# Fitting a helical minibinder to a DUF6650 family protein

How can a small protein cover a patch of aromatic and aliphatic side chains while also suiting the charges and backbone groups around it? That is the problem posed by this site on a DUF6650 family protein from Cellulomonadaceae, approached here with a 75-residue minibinder that touches it through two helices.

Target sequence, possibly one domain of the protein: MSRRWRITGISTAAGGLQWEYLDGDAEIARRVISILEDKRMLWEDFAYEVPNHVLESASQARDDLTEQISTKGISPELASLLKEIRKLLANFMTTAPLQDNGFAVLRPEPFFVALGGLRAAVGERLALLTSRYKLDVDDDLRSIIPDTGAWFFEAFDA

Starting binder: SVNDKIKKARKTIQKVMLAIGAVDMKIQALEADEDGDEDDIEELKEIFEALDDIRAALMRELARLQKQAREEAQQ

A model of the two together, with the target as the first chain:
Amino acid sequence: MSRRWRITGISTAAGGLQWEYLDGDAEIARRVISILEDKRMLWEDFAYEVPNHVLESASQARDDLTEQISTKGISPELASLLKEIRKLLANFMTTAPLQDNGFAVLRPEPFFVALGGLRAAVGERLALLTSRYKLDVDDDLRSIIPDTGAWFFEAFDA
Amino acid sequence: SVNDKIKKARKTIQKVMLAIGAVDMKIQALEADEDGDEDDIEELKEIFEALDDIRAALMRELARLQKQAREEAQQ
């Protein structure tokens, strides 16, 4: 197990206590990764996604993140990152259009555009989380993590 | 194999959809910003349209590959 205190930028005044605190964060981060790996809506082929099931899964992910954010001893930095992910899920649930107008070939359906945006934004935060805590991610969830730090145009590896 | 090409096409479409979604989120953020630059918004909309053209072309190629796979399976 690596000593996280050299990596985090959290105060270094109490070195021994610092590494125990960081080990707690790494455990929280690992649980979050496991939670999100189970949320098919984040990584499944769009062809298999049903909007109402996606929204249900997003709601479950929000609740699970709230529980992890409430963990005693969580660092402010980790809590802030998890709150960003939770806010992305909440905004998606509130704003994602549910109306199917049948124009998928000529233009992407608005719900799946919104889902793509959610996946991209969550993936960017997961890149930070996995790099900061040196966590492994299964192949499915890895598919939304950008190779170069962002999903904007120059981040794609075709 | 045709099945390998189908898998690759699906993965590429997924990546294009993430890019489309990211661009759309940026457009929405700028449109909500009172100081949002209309020239930037228009440029992003052109990028959105270019990505969507790529997505549509990939969907047509996927459909062609799926038809080919069905025809080979019936041989």
């Amino acid at each position: 197990m690596s000593r996280r205190w050299r990596i985090t930028g959290i105060s270094t005044a109490a070195g021994g206590l610092q590494w125990e605190y960081l080990d707690g964060d790494a455990e929280i981060a690992r649980r979050v990764i496991s939670i999100l790996e189970d949320k098919r809506m984040l990584w499944e082929d769009f062809a298999y996604e049903v909007p109402n099931h996606v929204l249900e899964s997003a709601s479950q992910a929000r609740d699970d993140l709230t529980e992890q954010i409430s963990t005693k001893g969580i660092s402010p930095e980790l809590a802030s990152l998890l709150k960003e992910i939770r806010k992305l899920l909440a905004n998606f649930m509130t704003t994602a259009p549910l109306q199917d107008n049948g124009f998928a070939v000529l233009r992407p359906e608005p719900f799946f555009v919104a889902l793509g945006g959610l996946r991209a934004a969550v993936g960017e935060r997961l890149a930070l989380l996995t790099s900061r805590y040196k966590l492994d991610v299964d192949d499915d969830l890895r598919s939304i993590i950008p190779d170069t730090g962002a999903w904007f145009f120059e981040a794609f590896d075709a | 194999s045709v099945n390998d090409k189908i898998k690759k096409a699906r993965k590429t479409i997924q990546k294009v959809m993430l890019a489309i979604g990211a661009v759309d989120m940026k457009i929405q953020a700028l449109e909500a910003d009172e100081d949002g630059d209309e020239d930037d918004i228009e440029e992003l909309k052109e990028i959105f349209e270019a990505l969507d053209d790529i997505r549509a072309a990939l969907m047509r190629e996927l459909a062609r590959l799926q038809k080919q796979a069905r025809e080979e399976a019936q041989q």

All structures and binding outcomes here are computer predictions, not measurements. Each step makes one or more swaps in the parent sequence, the best binder so far, which stays the parent unless a variant improves on it.

## The middle of helix 1 and the loop opposite helix 2

Step 1. Binder L18 nestles among target R119, A120, I144 and W151. Is the L18G variant predicted to hold onto the target as well as the parent sequence does?

Result: No, far less well. G18 only grazes target G116, G117 and A120, and the binder repositions, losing contacts at its M25 and L44. Glycine probably leaves a hydrophobic space empty and may also weaken the helix.

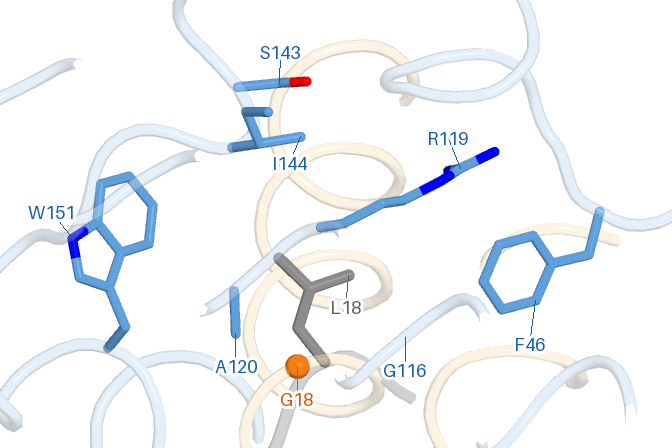
Binder swap L18G near target R119, A120, I144 and W151, with the old side chain gray, the new one orange and target residues blue. Throughout, dashed lines are the polar contacts of just the one model drawn; only those that persist from model to model count as bonds in the text.

Step 2. Binder R55, in helix 2, rests against target loop residue P108. Would R55Q be expected to bind better or worse than the parent sequence?

Result: Worse. Q55 makes no lasting contact, and the binder moves, parting its L44 from target F152. The shorter, neutral glutamine seems unable to match arginine's reach to the loop.

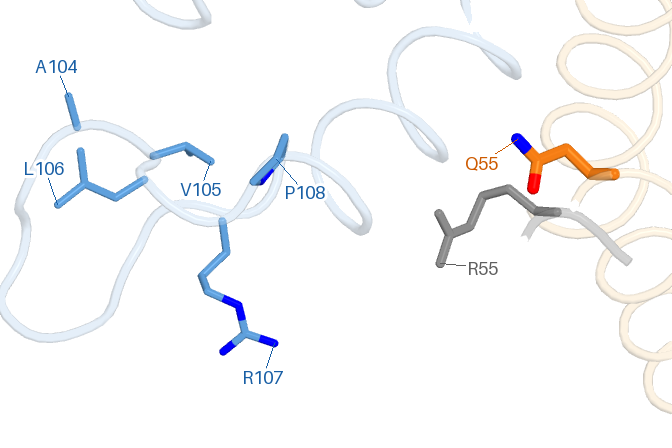
Binder swap R55Q beside the target loop from A104 to P108.

Step 3. Binder M25 lies over target G117 and A121. What does M25W do to predicted affinity?

Result: It leaves it about the same. W25 keeps those contacts, adds target L88 and L118, and hydrogen-bonds to the backbone of target A114. There appears to be room for a large ring, but the extra contacts bring no clear benefit, and M25 stays.

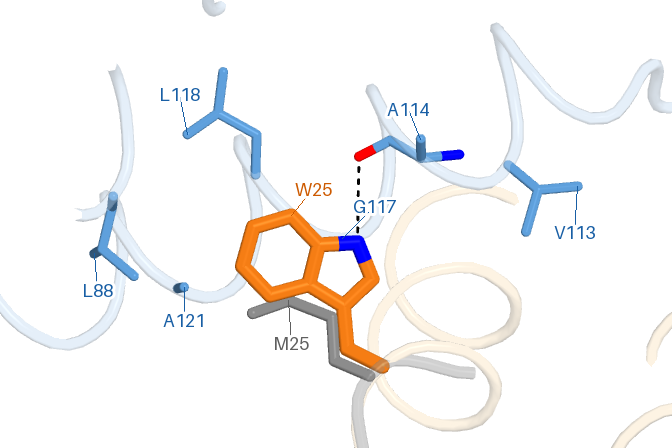
Binder swap M25W among target L88, A114, G117, L118 and A121.

## Along the binding face of helix 1

Step 4. Binder K15 touches target W151, L18 sits between target R119, A120, I144 and W151, and I20 meets target V113. True or false: K15F+L18D+I20V is predicted to outperform the parent sequence.

Result: False, it falls far short, and no reliable bound arrangement emerges. Burying aspartate's charge in leucine's largely nonpolar niche is a plausible cause, though the swaps cannot be separated.

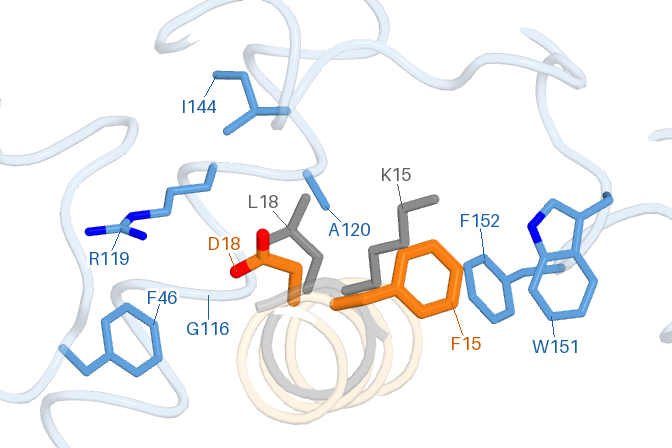
Binder swaps L18D and K15F near target R119, A120, I144 and W151.

Step 5. Binder Q14 lies against target D45 and F46, A22 skims target G117 and A120, and A56 has no regular partner. Claim: Q14L+A22V+A56N is a better predicted binder than the parent sequence. Agree or disagree?

Result: Disagree; it is much worse. L14 and V22 make only glancing contacts, N56 makes none that last, and binder M25 and L44 lose their hold on target A121 and F152. Leucine may suit the acidic surroundings poorly, while valine and asparagine both favor helices less than alanine does. Any of these could contribute.

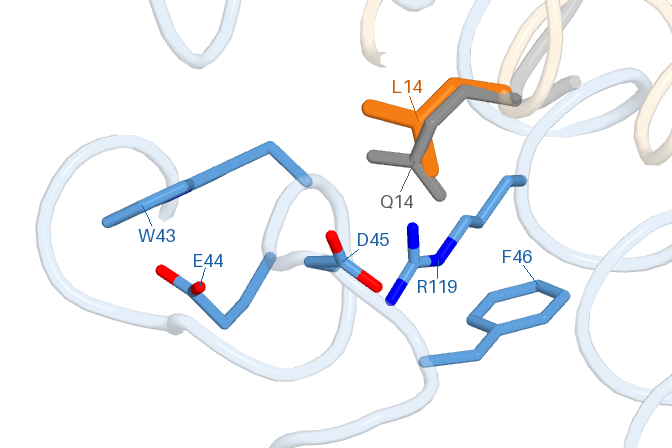
Binder swap Q14L near target W43, E44, D45, F46 and R119.

Step 6. Binder A19 just brushes target W151. Is A19V expected to hold on as well as the parent sequence?

Result: Yes, and even better, so A19V is carried forward. V19 still only brushes that tryptophan, but binder R55 gains a hydrogen bond to the backbone of target L106, and binder M59 meets target F103. The local contacts do not explain the gain; a subtle reseating of the binder might.

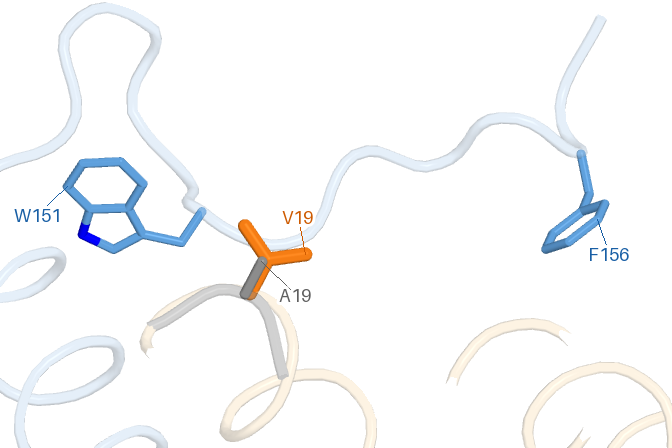
Binder swap A19V near target W151 and F156.

## The aromatic patch and the acidic edge

Step 7. Binder I13 now touches target F103, E43 has no consistent partner, and L44 leans on target F152. Would I13M+E43Q+L44F bind better or worse than the parent sequence in the prediction?

Result: Worse. M13 and Q43 do not engage the target, and F44 meets target F156 instead of F152. Binder Q14 and R55 lose hydrogen bonds to the backbone of target F46 and L106, respectively. The changed hydrophobic shapes may unsettle the fit, but no single swap can be blamed.

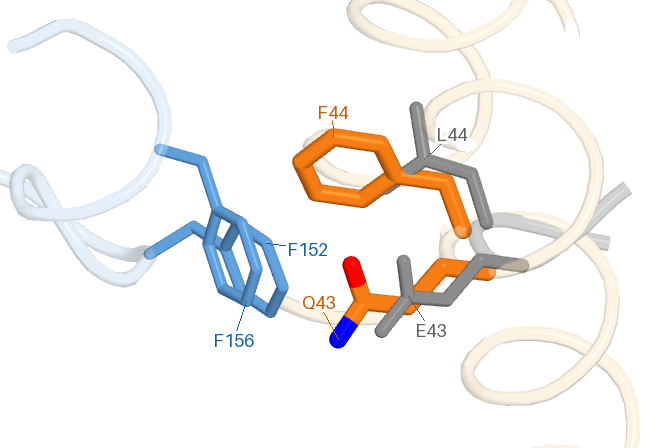
Binder swaps L44F and E43Q near target F152 and F156.

Step 8. Binder Q14 touches target D45 and hydrogen-bonds to the backbone of target E44 and F46. What does Q14N do to computed affinity?

Result: Very little, so Q14 stays. N14 rests against target F46 without those hydrogen bonds, which suggests that they are dispensable when a shorter amide takes the position.

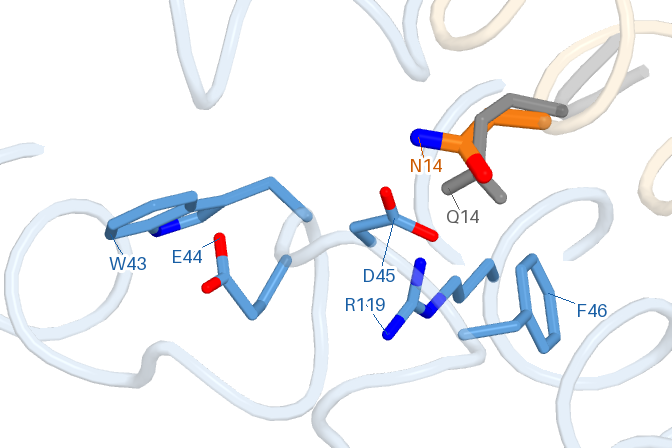
Binder swap Q14N beside target E44, D45 and F46.

Step 9. Binder R10 forms a salt bridge with target D45. True or false: R10K would outperform the parent sequence in predicted binding.

Result: False, the two roughly tie, and R10 stays. K10 has only light contact with target D45 and Y48. That salt bridge apparently contributes little, or a nearby positive charge is enough.

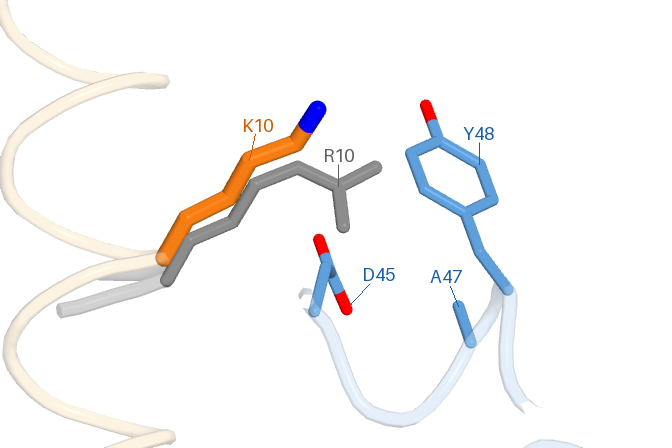
Binder swap R10K near target D45, A47 and Y48.

Step 10. Binder Q14 still lies along target E44, D45 and F46. Claim: Q14V is a better predicted binder than the parent sequence. Agree or disagree?

Result: Disagree; it is worse. V14 merely grazes target D45 and R119. Since asparagine also gives up the hydrogen bonds yet ties, their loss is unlikely to be the whole reason. A branched, nonpolar side chain probably fits this polar edge less well than an amide.

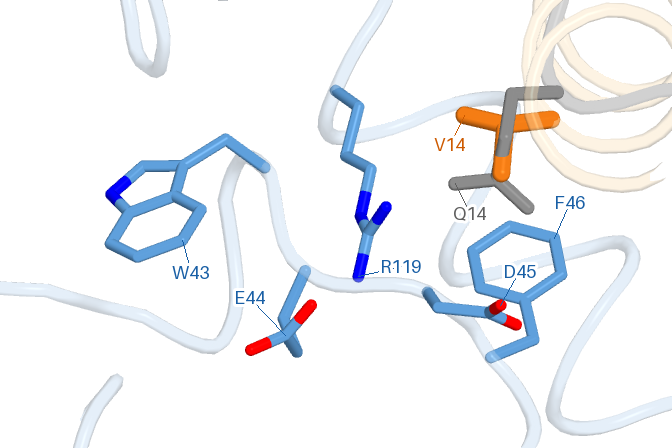
Binder swap Q14V near target D45, F46 and R119.

## Helix 2 and its neighbors

Step 11. Binder V19 brushes target W151. Binder R55 hydrogen-bonds to the backbone of target A104, V105 and L106 and lies along R107 and P108, while binder M59 touches target F103 and V105. Is V19L+R55Q+M59G predicted to hold on as well as the parent sequence?

Result: No, less well. L19 sits more fully against target W151, but Q55 and G59 both let go of the loop. That loss is a likely cause, consistent with R55Q alone in step 2. The effect of V19L remains unknown.

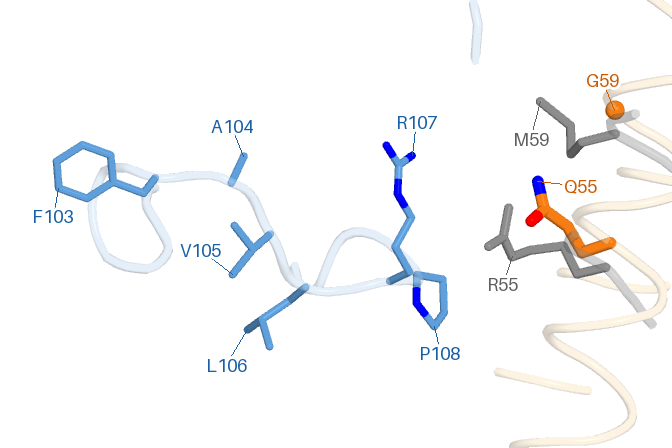
Binder swaps R55Q and M59G beside the target stretch from F103 to P108.

Step 12. Binder E43 makes no sustained contact with the target. Would E43K be expected to bind better or worse than the parent sequence?

Result: Neither; about the same, and E43 stays. K43 finds no partner either, which probably explains why reversing the charge matters so little.

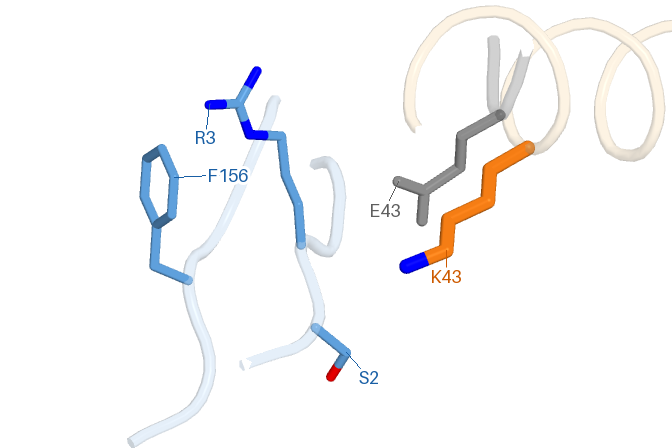
Binder swap E43K with target S2, R3 and F156.

Step 13. Binder D52 sits against target P108, and A57 does not engage the target. What does D52L+A57G do to predicted affinity?

Result: It raises it, and both swaps are carried forward. L52 keeps the proline contact, while G57 has no partner. Binder M17 gains contact with target V113 as binder F48 loses it. Leucine plausibly suits the nonpolar proline ring better than a carboxylate does, though neither swap is tested alone.

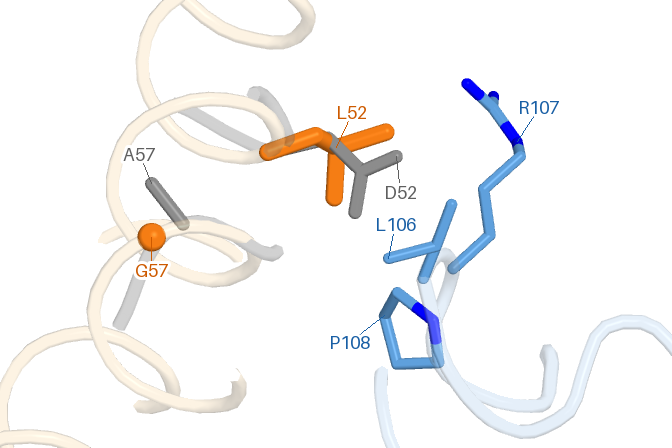
Binder swaps D52L and A57G near target L106, R107 and P108.

## The margins of the interface

Step 14. Binder K26 forms a salt bridge with target E154. True or false: K26E is predicted to outperform the parent sequence.

Result: False, they are about level, so K26 stays. E26 loses the bridge and finds no stable replacement. Charge pairs exposed to water often contribute little, which may be the case here.

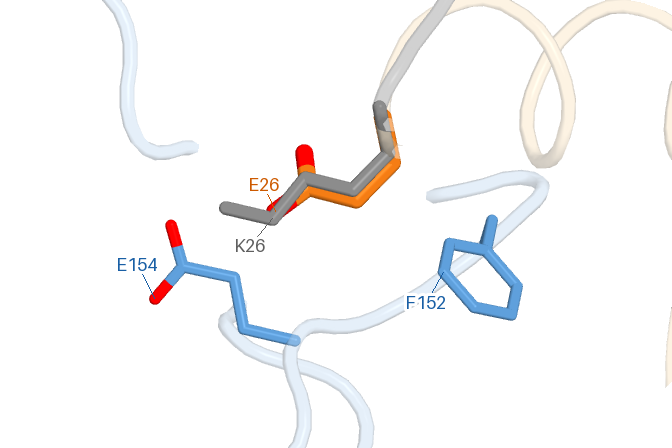
Binder swap K26E near target F152 and E154.

Step 15. Binder L52 rests on target P108. Claim: L52F is a better predicted binder than the parent sequence. Agree or disagree?

Result: Disagree; it is worse. F52 leaves the proline for target V113, which binder F48 also touches again. Hydrophobicity alone seems insufficient, and the bulky ring may fit against the loop less well than leucine.

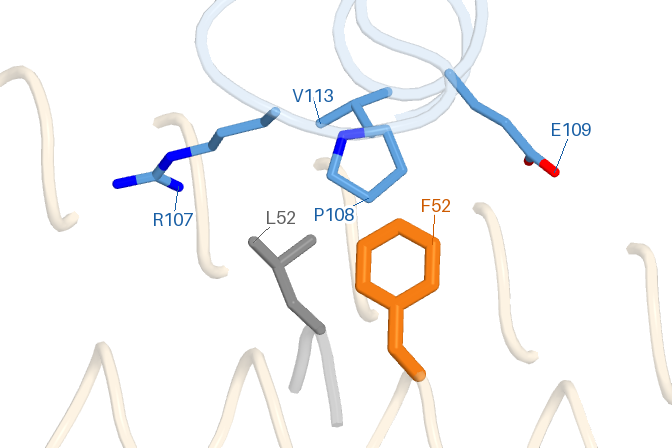
Binder swap L52F near target R107, P108, E109 and V113.

Step 16. Binder K5 has no regular partner, Q14 touches target D45 and hydrogen-bonds to the backbone of target F46, and K26 pairs with target E154. Is K5E+Q14N+K26E expected to hold on as well as the parent sequence?

Result: Yes, and even better, so all three are kept. E5 stays clear of the target, N14 touches target D45 and F46 and retains the backbone hydrogen bond, and E26 lies against target F152. Q14N and K26E each tie when tried alone, and K5E is never isolated. The contacts do not reveal the source of the gain.

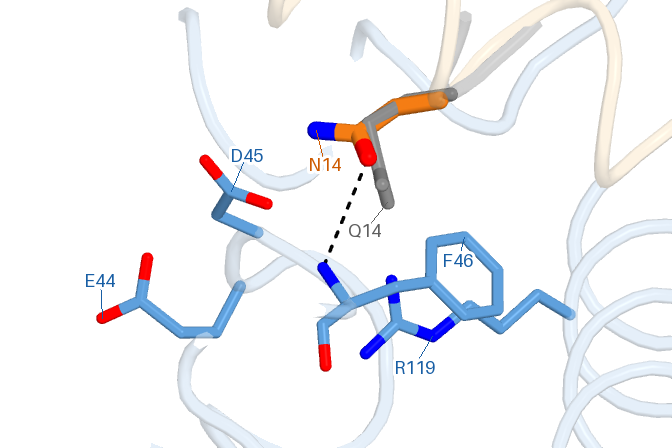
Binder swap Q14N beside target E44, D45, F46 and R119.

## The whole interface

The best design overall is the step 16 variant, which differs from the start by K5E+Q14N+A19V+K26E+D52L+A57G. It is predicted to bind far better than the starting binder, with a confidently modelled interface.

Final binder: SVNDEIKKARKTINKVMLVIGAVDMEIQALEADEDGDEDDIEELKEIFEALLDIRAGLMRELARLQKQAREEAQQ

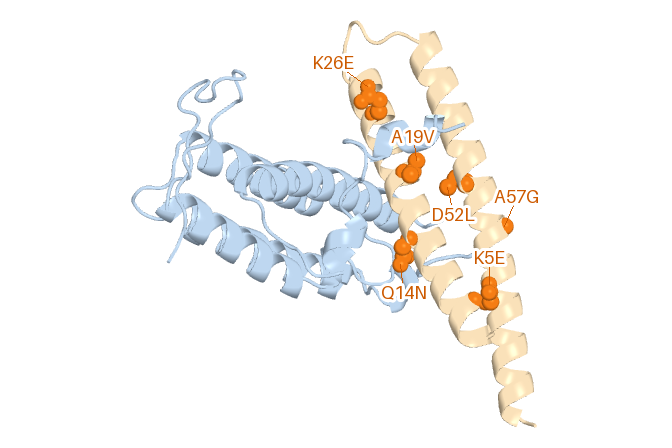
The final complex, with the target pale blue, the binder pale orange and side chains that differ from the start shown as orange spheres.

What does this target want from a binder? The predictions favor a hydrophobic center on helix 1, with binder L18 seated among target G116, R119, I144 and W151. Around it, binder M17 covers target F46, P108 and F112, binder I20 and F48 meet target V113, and binder V23 and L44 meet target F152, though none of these is tested alone. Valine is favored over alanine at binder position 19, and position 25 accepts methionine or tryptophan.

At the target loop, the predictions favor the long reach of binder R55 and a medium-sized aliphatic residue, L52, against target P108. Beside target D45 and F46, they favor an amide at binder position 14. Charge appears more flexible at the margins: binder position 10 accepts arginine or lysine, and positions 26 and 43 tolerate either sign.

The single swaps that lower predicted binding are glycine at binder position 18, glutamine at 55, valine at 14 and phenylalanine at 52. Aspartate at 18 and leucine at 14 also look risky, though each is seen only alongside other swaps.